# A minibinder for a Kribbella cupin protein

The target is a cupin domain-containing protein from Kribbella, or possibly one domain of it.

Target sequence: MRAATRGALSAFSITGLAAATLVGVPATANATPPSGVTGEILWQKTVGDTDIVYRKITIQPGGTTGWHFHDGNLLARVAEGTLDHFGSDCKSDGHYPKGSVFREPDHQTHIGRNLTDKPIVLLVYYFNPKGAPLSEDAANPGCSFQ

The site lies mostly on β-strands and mixes aromatic, aliphatic and charged side chains. A helical, 91-residue minibinder meets it mainly through helices 1 and 2.

Starting binder: MIENIENMKFKNEEEKLEKVFELMIELKKEFGIEGVYEFIKAYSEALEKSEKIEEIDNKYLIKEFLKVLEKAGFKKEFIKKAKQLIKVKTQ

Predicted complex (target, then binder):
């Protein structure tokens, strides 16, 4: 029997190639989009350099906004359900039952999660730079959830 | 003609929403995002109470907003100006 395994053993030295390709990919390339989330703009108007948007967001049980940030300040009211909110340090920074009002500062990566068996309804007030998106998907900052 | 936002009856939900946002725009212009945040808190409190009442009128919302401003310790001049912004004067 002649060993035809010489080429196969050489081919299994793959770690060097995989390491090189992974180093070249920035973390933002792996954005975490919403899951179980729908939205409806209820009212909007551009005033000077500001887009003012009033949006209803519904998060189904087990749903997530994904990791994201905003280009402007926003304020949110919890109309139904309970929202759990997490910062980029992977720690809870808010537990918001129905009737809660909270703020999200611009350019800070965060995630909202529905950890309950009932829908969440948020009423969100955006004060956004004119023409900027209402949210920008971000990569998971190294947390065990998304 | 005399128009007073406090006493206005809204014809539909869109008209009510427009007037609320007109107020928020003026509050942001005068007091920044902090003034809007206090208004949204007052608006939220009014909405929670109104779920036992079929609709919120403008007078109730204004009253709750002014209570929140006073409780939060805003200066008298700020509250006076907020009252002026809430009322439409045609005289």
């Amino acid at each position: 029997m002649r060993a035809a395994t010489r080429g196969a053993l050489s081919a299994f030295s793959i770690t060097g190639l995989a390491a090189a390709t992974l180093v070249g990919v920035p973390a933002t390339a792996n954005a975490t989009p919403p899951s179980g989330v729908t939205g409806e703009i209820l009212w909007q108007k551009t005033v000077g350099d500001t887009d003012i948007v009033y949006r209803k967001i519904t998060i189904q049980p087990g749903g997530t906004t994904g990791w994201h940030f905003h280009d402007g300040n926003l304020l949110a009211r919890v109309a139904e359900g309970t929202l759990d909110h997490f910062g980029s340090d992977c720690k809870s920074d808010g537990h918001y039952p129905k009737g809660s009002v909270f703020r999200e500062p611009d350019h800070q990566t965060h995630i909202g999660r529905n950890l309950t068996d009932k829908p969440i309804v948020l009423l969100v007030y955006y004060f956004n730079p004119k023409g900027a998106p209402l949210s920008e998907d971000a990569a998971n900052p190294g947390c065990s959830f998304q | 003609m005399i128009e007073n936002i406090e006493n206005m009856k809204f014809k539909n939900e869109e008209e009510k929403l427009e007037k609320v946002f007109e107020l928020m725009i003026e509050l942001k212009k005068e007091f920044g995002i902090e003034g809007v945040y206090e208004f949204i808190k007052a608006y939220s409190e009014a909405l929670e109470k109104s779920e036992k009442i079929e609709e919120i009128d403008n007078k109730y919302l204004i009253k709750e907003f002014l209570k929140v401003l006073e409780k939060a310790g805003f200066k008298k001049e700020f509250i006076k100006k907020a009252k002026q912004l809430i009322k439409v004067k045609t005289q």

All structures and binding effects here are computed rather than measured. Each mutant is made from, and compared with, the baseline, meaning the best design so far. Mutations are always in the binder.

## Mutant 1

Up, down or flat: predicted binding after Phe21Glu + Val36Leu + Ile40Tyr?

Result: Far down, with no reliable pose. In the baseline, Phe21 on helix 1 rests against the target's Trp43, Ile52, Tyr54 and Tyr125, while Val36 and Ile40 on helix 2 both touch its Leu75. Burying a charge and enlarging two packed residues could each do harm.

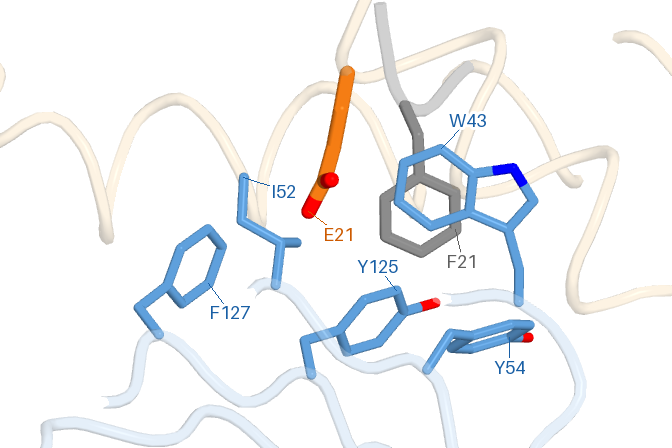
Phe21Glu on the earlier pose near the target's Trp43, Ile52, Tyr54 and Tyr125, with the old side chain gray, the new orange and target residues blue. In every panel, a dashed line is a polar contact in that particular model; some don't hold up in repeat predictions, and the text doesn't count them.

## Mutant 2

How does Glu18Lys + Ile40Ser + Leu47Lys + Asp57Ser compare with the baseline?

Result: It is predicted to underperform badly, and its placement is uncertain. Baseline Glu18 hydrogen-bonds to the target's Trp43, and Ile40 packs against its Leu75, Val101 and Tyr125, a patch that small, polar serine probably covers poorly. Leu47 only grazes the target's Arg77, and Asp57 has no lasting contact.

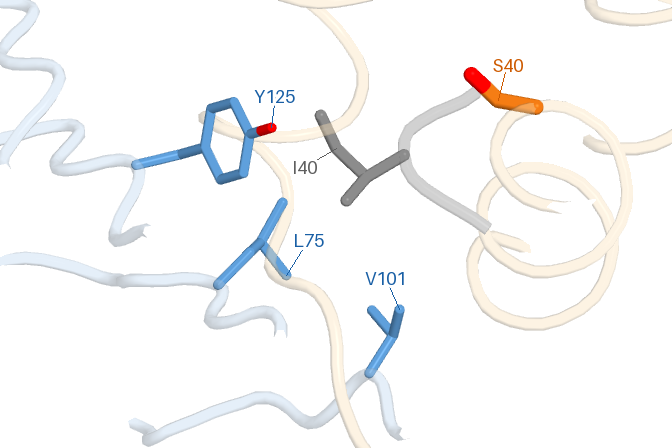
Ile40Ser on the earlier pose, with the target's Leu75, Val101 and Tyr125.

## Mutant 3

Does Ile53Lys improve binding to the target?

Result: Yes, a predicted improvement, and it becomes the baseline. Neither residue at this loop position holds a target contact. Elsewhere, binder Ile33 gains the target's Leu75, and Ile40 and Tyr43 reach its Arg77, suggesting an indirect effect on how helix 2 sits.

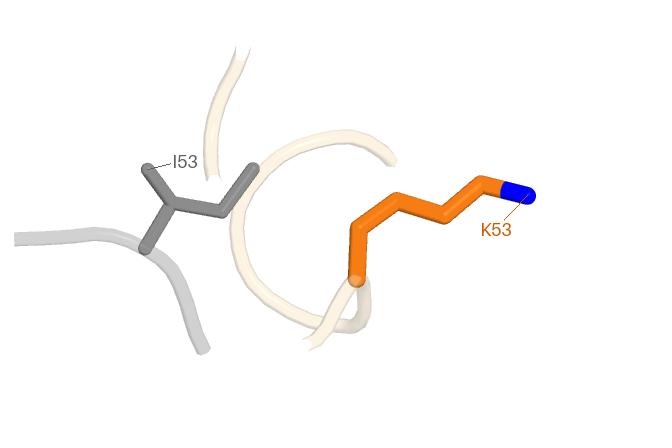
Ile53Lys, with the old binder laid onto the new pose and no target residue close enough to draw.

## Mutant 4

Has binding improved in the Lys87Ile version?

Result: No, predicted binding is on a par, and the baseline stays. This helix 4 position makes no stable target contact with either side chain.

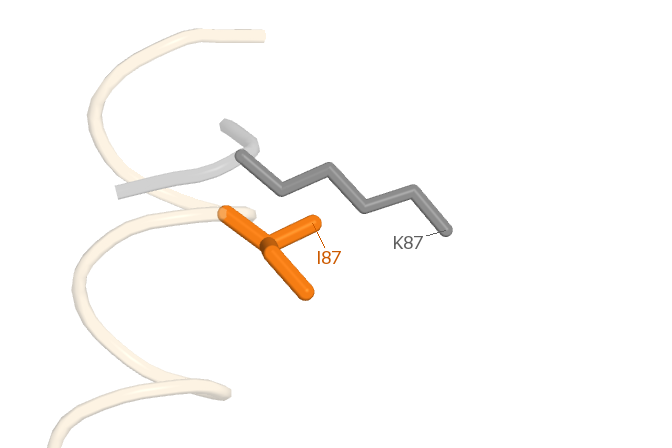
Lys87Ile, with no target residue nearby.

## Mutant 5

Does Ile33Met + Tyr37Ala + Glu51Arg raise binding?

Result: It doesn't; predicted binding falls sharply and no dependable pose emerges. Baseline Ile33 touches the target's Leu75 and Phe127, Tyr37 spans its Leu75, Val101 and Arg103, and loop residue Glu51 pairs with its Lys98. Losing the ring and reversing the charge are both plausible causes.

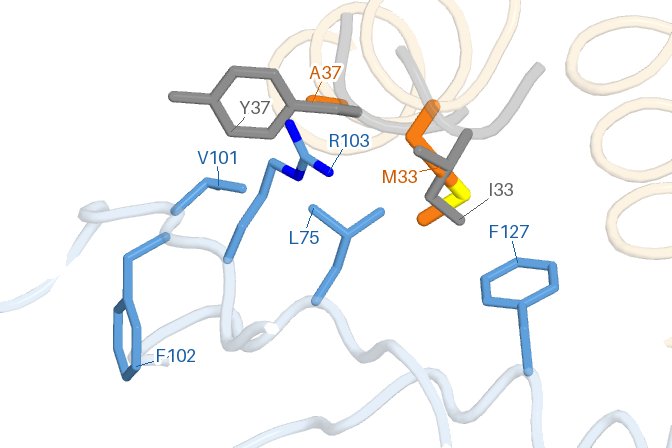
Ile33Met + Tyr37Ala beside the target's Leu75, Val101, Arg103 and Phe127.

## Mutant 6

Would one expect Ile40Met to bind less well than the baseline?

Result: Yes, much weaker binding is expected. Methionine keeps the target's Leu75, Val101 and Tyr125 but loses Arg77. Binder Tyr43 also leaves Arg77, and Glu18 loses its hydrogen bond to the target's Trp43. Both side chains are hydrophobic, so isoleucine's particular shape seems to matter.

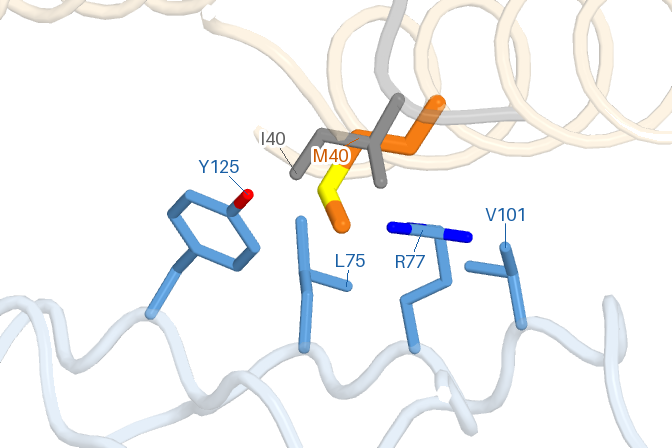
Ile40Met among the target's Leu75, Arg77, Val101 and Tyr125.

## Mutant 7

Up, down or flat: predicted binding after Lys11Glu + Glu54Gly + Ile86Leu?

Result: Up, and all three carry forward. These positions, in helix 1, a loop and helix 4, have no persistent target contact before or after. Glu18 even loses its hydrogen bond to the target's Trp43, so the contacts do not explain the gain.

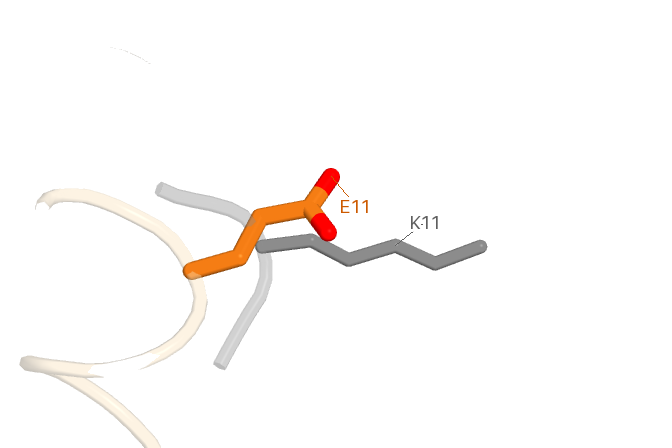
Lys11Glu, with no target residue within drawing range.

## Mutant 8

How does Glu34Asp + Tyr37Asp + Glu51Lys measure up against the baseline?

Result: It is predicted to do far worse, with no trustworthy pose. Baseline Glu34 and Glu51 form salt bridges with the target's Arg103 and Lys98. The mutations shorten one acid, make the other a base, and put a charge where Tyr37 covers the target's Leu75 and Val101. Any could contribute.

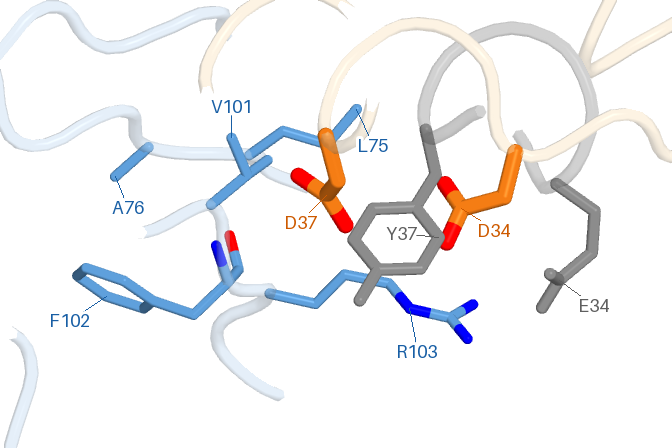
Tyr37Asp + Glu34Asp on the earlier pose, near the target's Leu75, Val101 and Arg103.

## Mutant 9

Is Leu61Phe + Val68Ile + Leu85Ala + Lys87Ile an improvement?

Result: Yes, predicted binding improves, and this becomes the baseline. All four lie in helices 3 and 4 without steady target contacts, though Glu18 regains its hydrogen bond to the target's Trp43. Altered packing within the binder may help. Lys87Ile was neutral alone on an earlier baseline, and no single mutation can be credited.

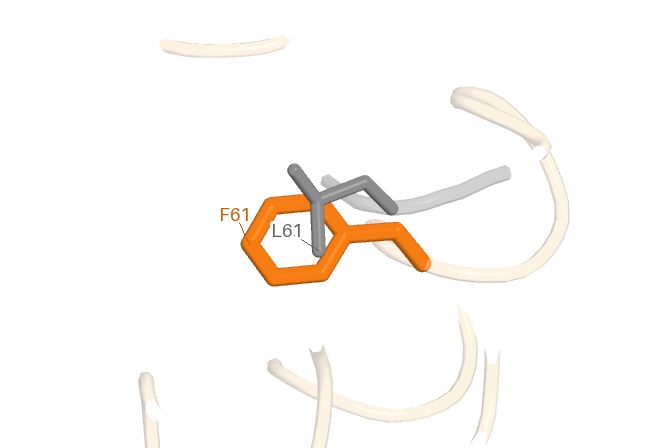
Leu61Phe, with no target residue close by.

## Mutant 10

Has binding improved with Leu17Met + Glu18Tyr + Tyr37Phe + Glu48Arg?

Result: No, predicted binding has declined steeply. Met17 keeps the target's Tyr54 but loses Trp43. Tyr18 still touches Trp43, without glutamate's hydrogen bond or its salt bridge to the target's Lys45. Phe37 trades the target's Arg103 for Phe102, and Arg48 gives up Gly99 and a salt bridge to Lys98. New contacts elsewhere, including binder Glu22 pairing with Lys45, apparently cannot compensate.

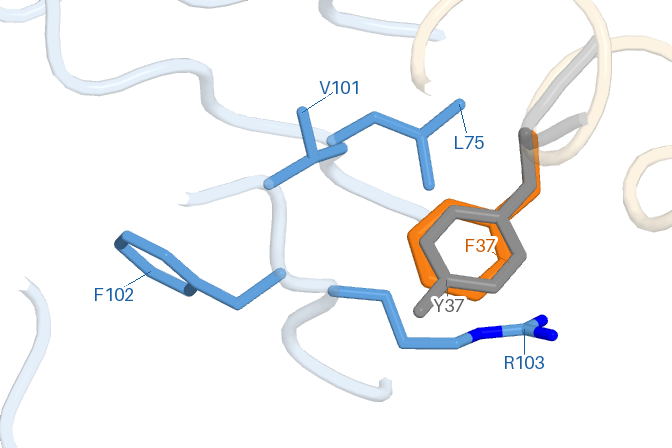
Tyr37Phe with the target's Leu75, Val101, Phe102 and Arg103.

## Mutant 11

Does Leu17Ala + Glu34Asp + Tyr37His + Glu48Tyr raise binding?

Result: It doesn't; predicted binding drops greatly and the pose moves. Ala17 and Asp34 keep their predecessors' partners, but His37 retains only the target's Leu75, and Tyr48 loses Lys98 and Gly99. Binder Glu18 also loses both polar links. These losses together probably explain the drop.

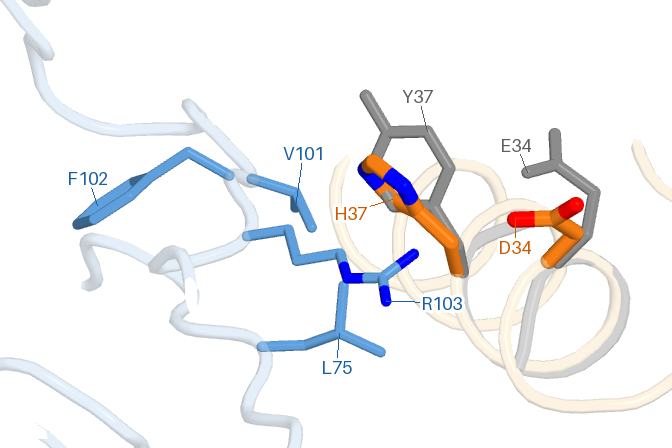
Tyr37His + Glu34Asp near the target's Leu75, Val101 and Arg103.

## Mutant 12

Would one expect weaker binding from Leu17Met + Phe21Lys + Tyr37Phe + Ser44Asp?

Result: Yes, far weaker binding is expected, and the pose is unresolved. Lysine brings charge to Phe21's hydrophobic patch. Aspartate cannot donate a hydrogen bond as Ser44 may do to the backbone of the target's Gly99. The other two mutations are milder, but their effects are not isolated.

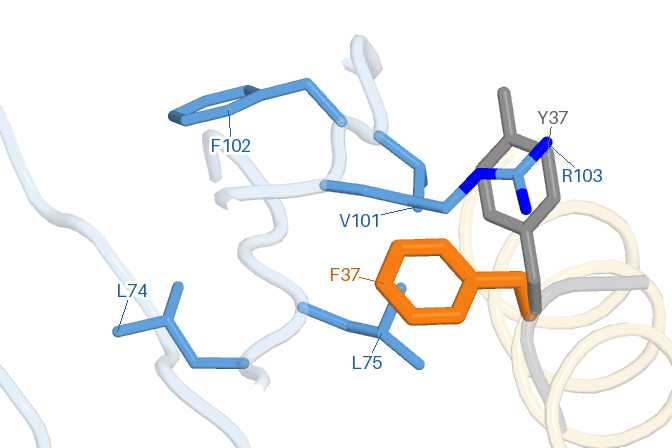
Tyr37Phe on the earlier pose, beside the target's Leu75, Val101 and Arg103.

## Mutant 13

Up, down or flat: predicted binding after Leu17Met + Ile33Val + Lys41Gln + Ser44Asn?

Result: Sharply down, without a credible pose. In the baseline, these positions touch the target's Trp43 and Tyr54 (Leu17), Leu75 and Phe127 (Ile33), Val101 (Lys41), and Arg77 and Gly99 (Ser44). Several modest changes of shape may add up to a poor fit.

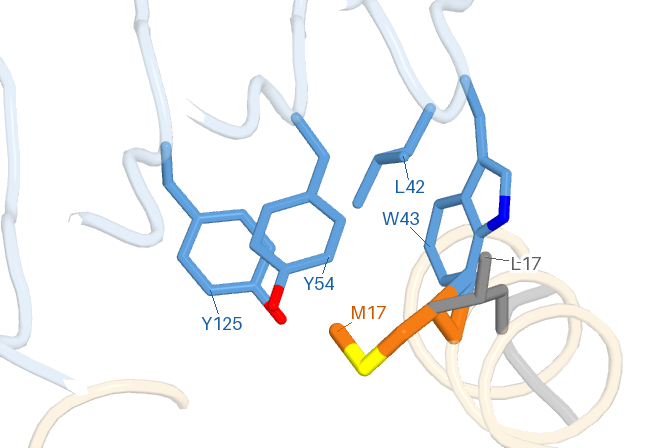
Leu17Met near the target's Leu42, Trp43, Tyr54 and Tyr125.

## Mutant 14

How does Ser44Tyr fare against the baseline?

Result: It is predicted to fall far short. Tyrosine keeps the target's Arg77, adds Tyr125, and hydrogen-bonds to the backbone of Leu123 instead of Gly99. The binder shifts: Ile25 gains the target's Val47, but Ile40 leaves Val101, Glu48 stops packing against Lys98, and Glu18 loses its hydrogen bond. The ring seems too bulky for the original fit.

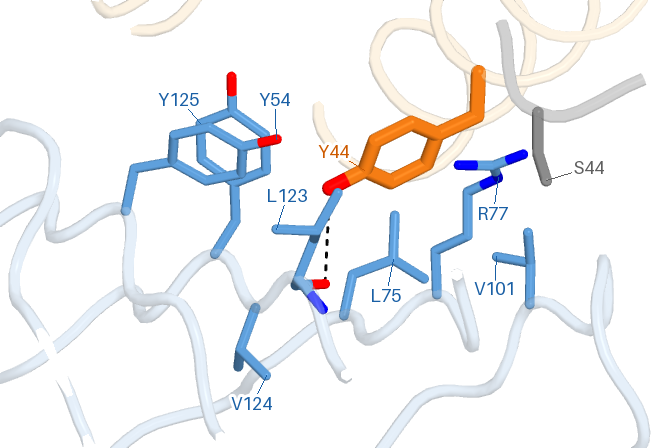
Ser44Tyr with the target's Arg77, Val101, Leu123 and Tyr125.

## Mutant 15

Does Phe21Tyr improve binding?

Result: No, it is a large predicted regression. The ring still meets the target's Trp43, Ile52 and Tyr54 but loses Tyr125. As with the charged replacements, polarity may be unwelcome here, and the hydroxyl also needs room.

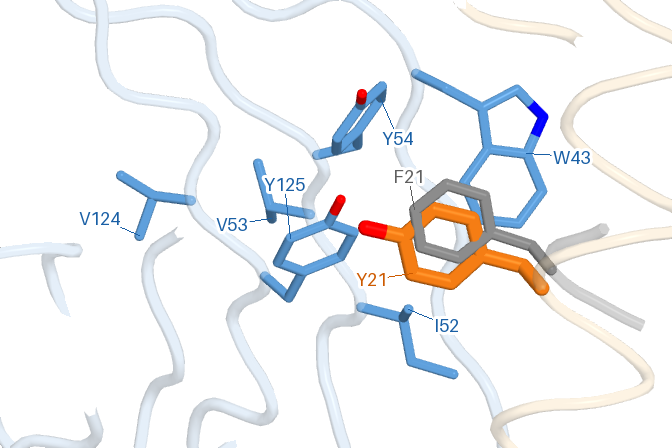
Phe21Tyr among the target's Trp43, Ile52, Tyr54 and Tyr125.

## Mutant 16

Has binding improved in the Ile33Val + Ile40Val + Leu47Phe + Glu48Arg version?

Result: No, predicted binding has declined heavily, with no reliable placement. The valines trim two side chains that pack against the target's Leu75, phenylalanine adds bulk near its Arg77, and arginine replaces an acid paired with its Lys98. Looser packing and charge repulsion may both contribute.

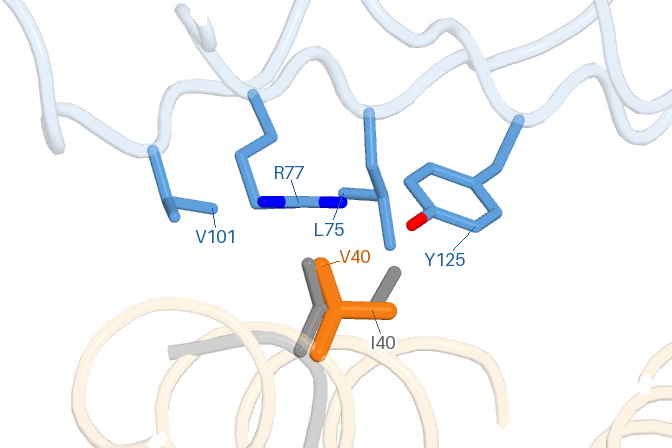
Ile40Val with the target's Leu75, Arg77, Val101 and Tyr125.

## What the predictions favor

The best design is mutant 9, which includes the mutations of mutants 3 and 7. It has a confidently modelled interface and is predicted to bind far better than the start.

Final binder: MIENIENMKFENEEEKLEKVFELMIELKKEFGIEGVYEFIKAYSEALEKSEKKGEIDNKYFIKEFLKILEKAGFKKEFIKKAKQALIVKTQ

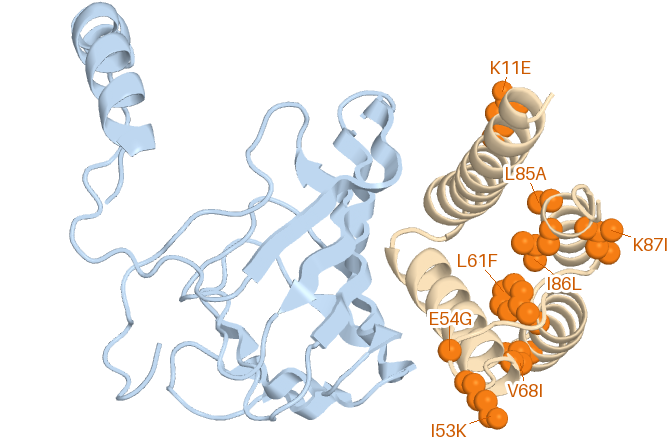
The final complex, with the target pale blue, the binder pale orange and side chains that differ from the start as orange spheres.

Every retained mutation lies outside the direct contacts, whereas every mutant that alters a contact residue is predicted to bind far worse.

Single mutations give the clearest guidance. The predictions favor phenylalanine at binder position 21 against the target's Trp43, Ile52, Tyr54 and Tyr125, isoleucine at 40 against its Leu75, Arg77, Val101 and Tyr125, and a small serine at 44 beside its Gly99 backbone.

Combined mutations suggest, less firmly, keeping binder Tyr37 across the target's Leu75, Val101 and Arg103, with aliphatic Leu17, Ile33 and Val36 completing the packing. They also favor acids facing the target's bases: Glu18 with Lys45, Glu34 with Arg103, and Glu48 and Glu51 with Lys98, although Glu51 also lies near the target's like-charged Glu80.

On these predictions, avoid polar groups at 21, reshaping 40, bulk at 44, and positive charges facing the target's Lys98.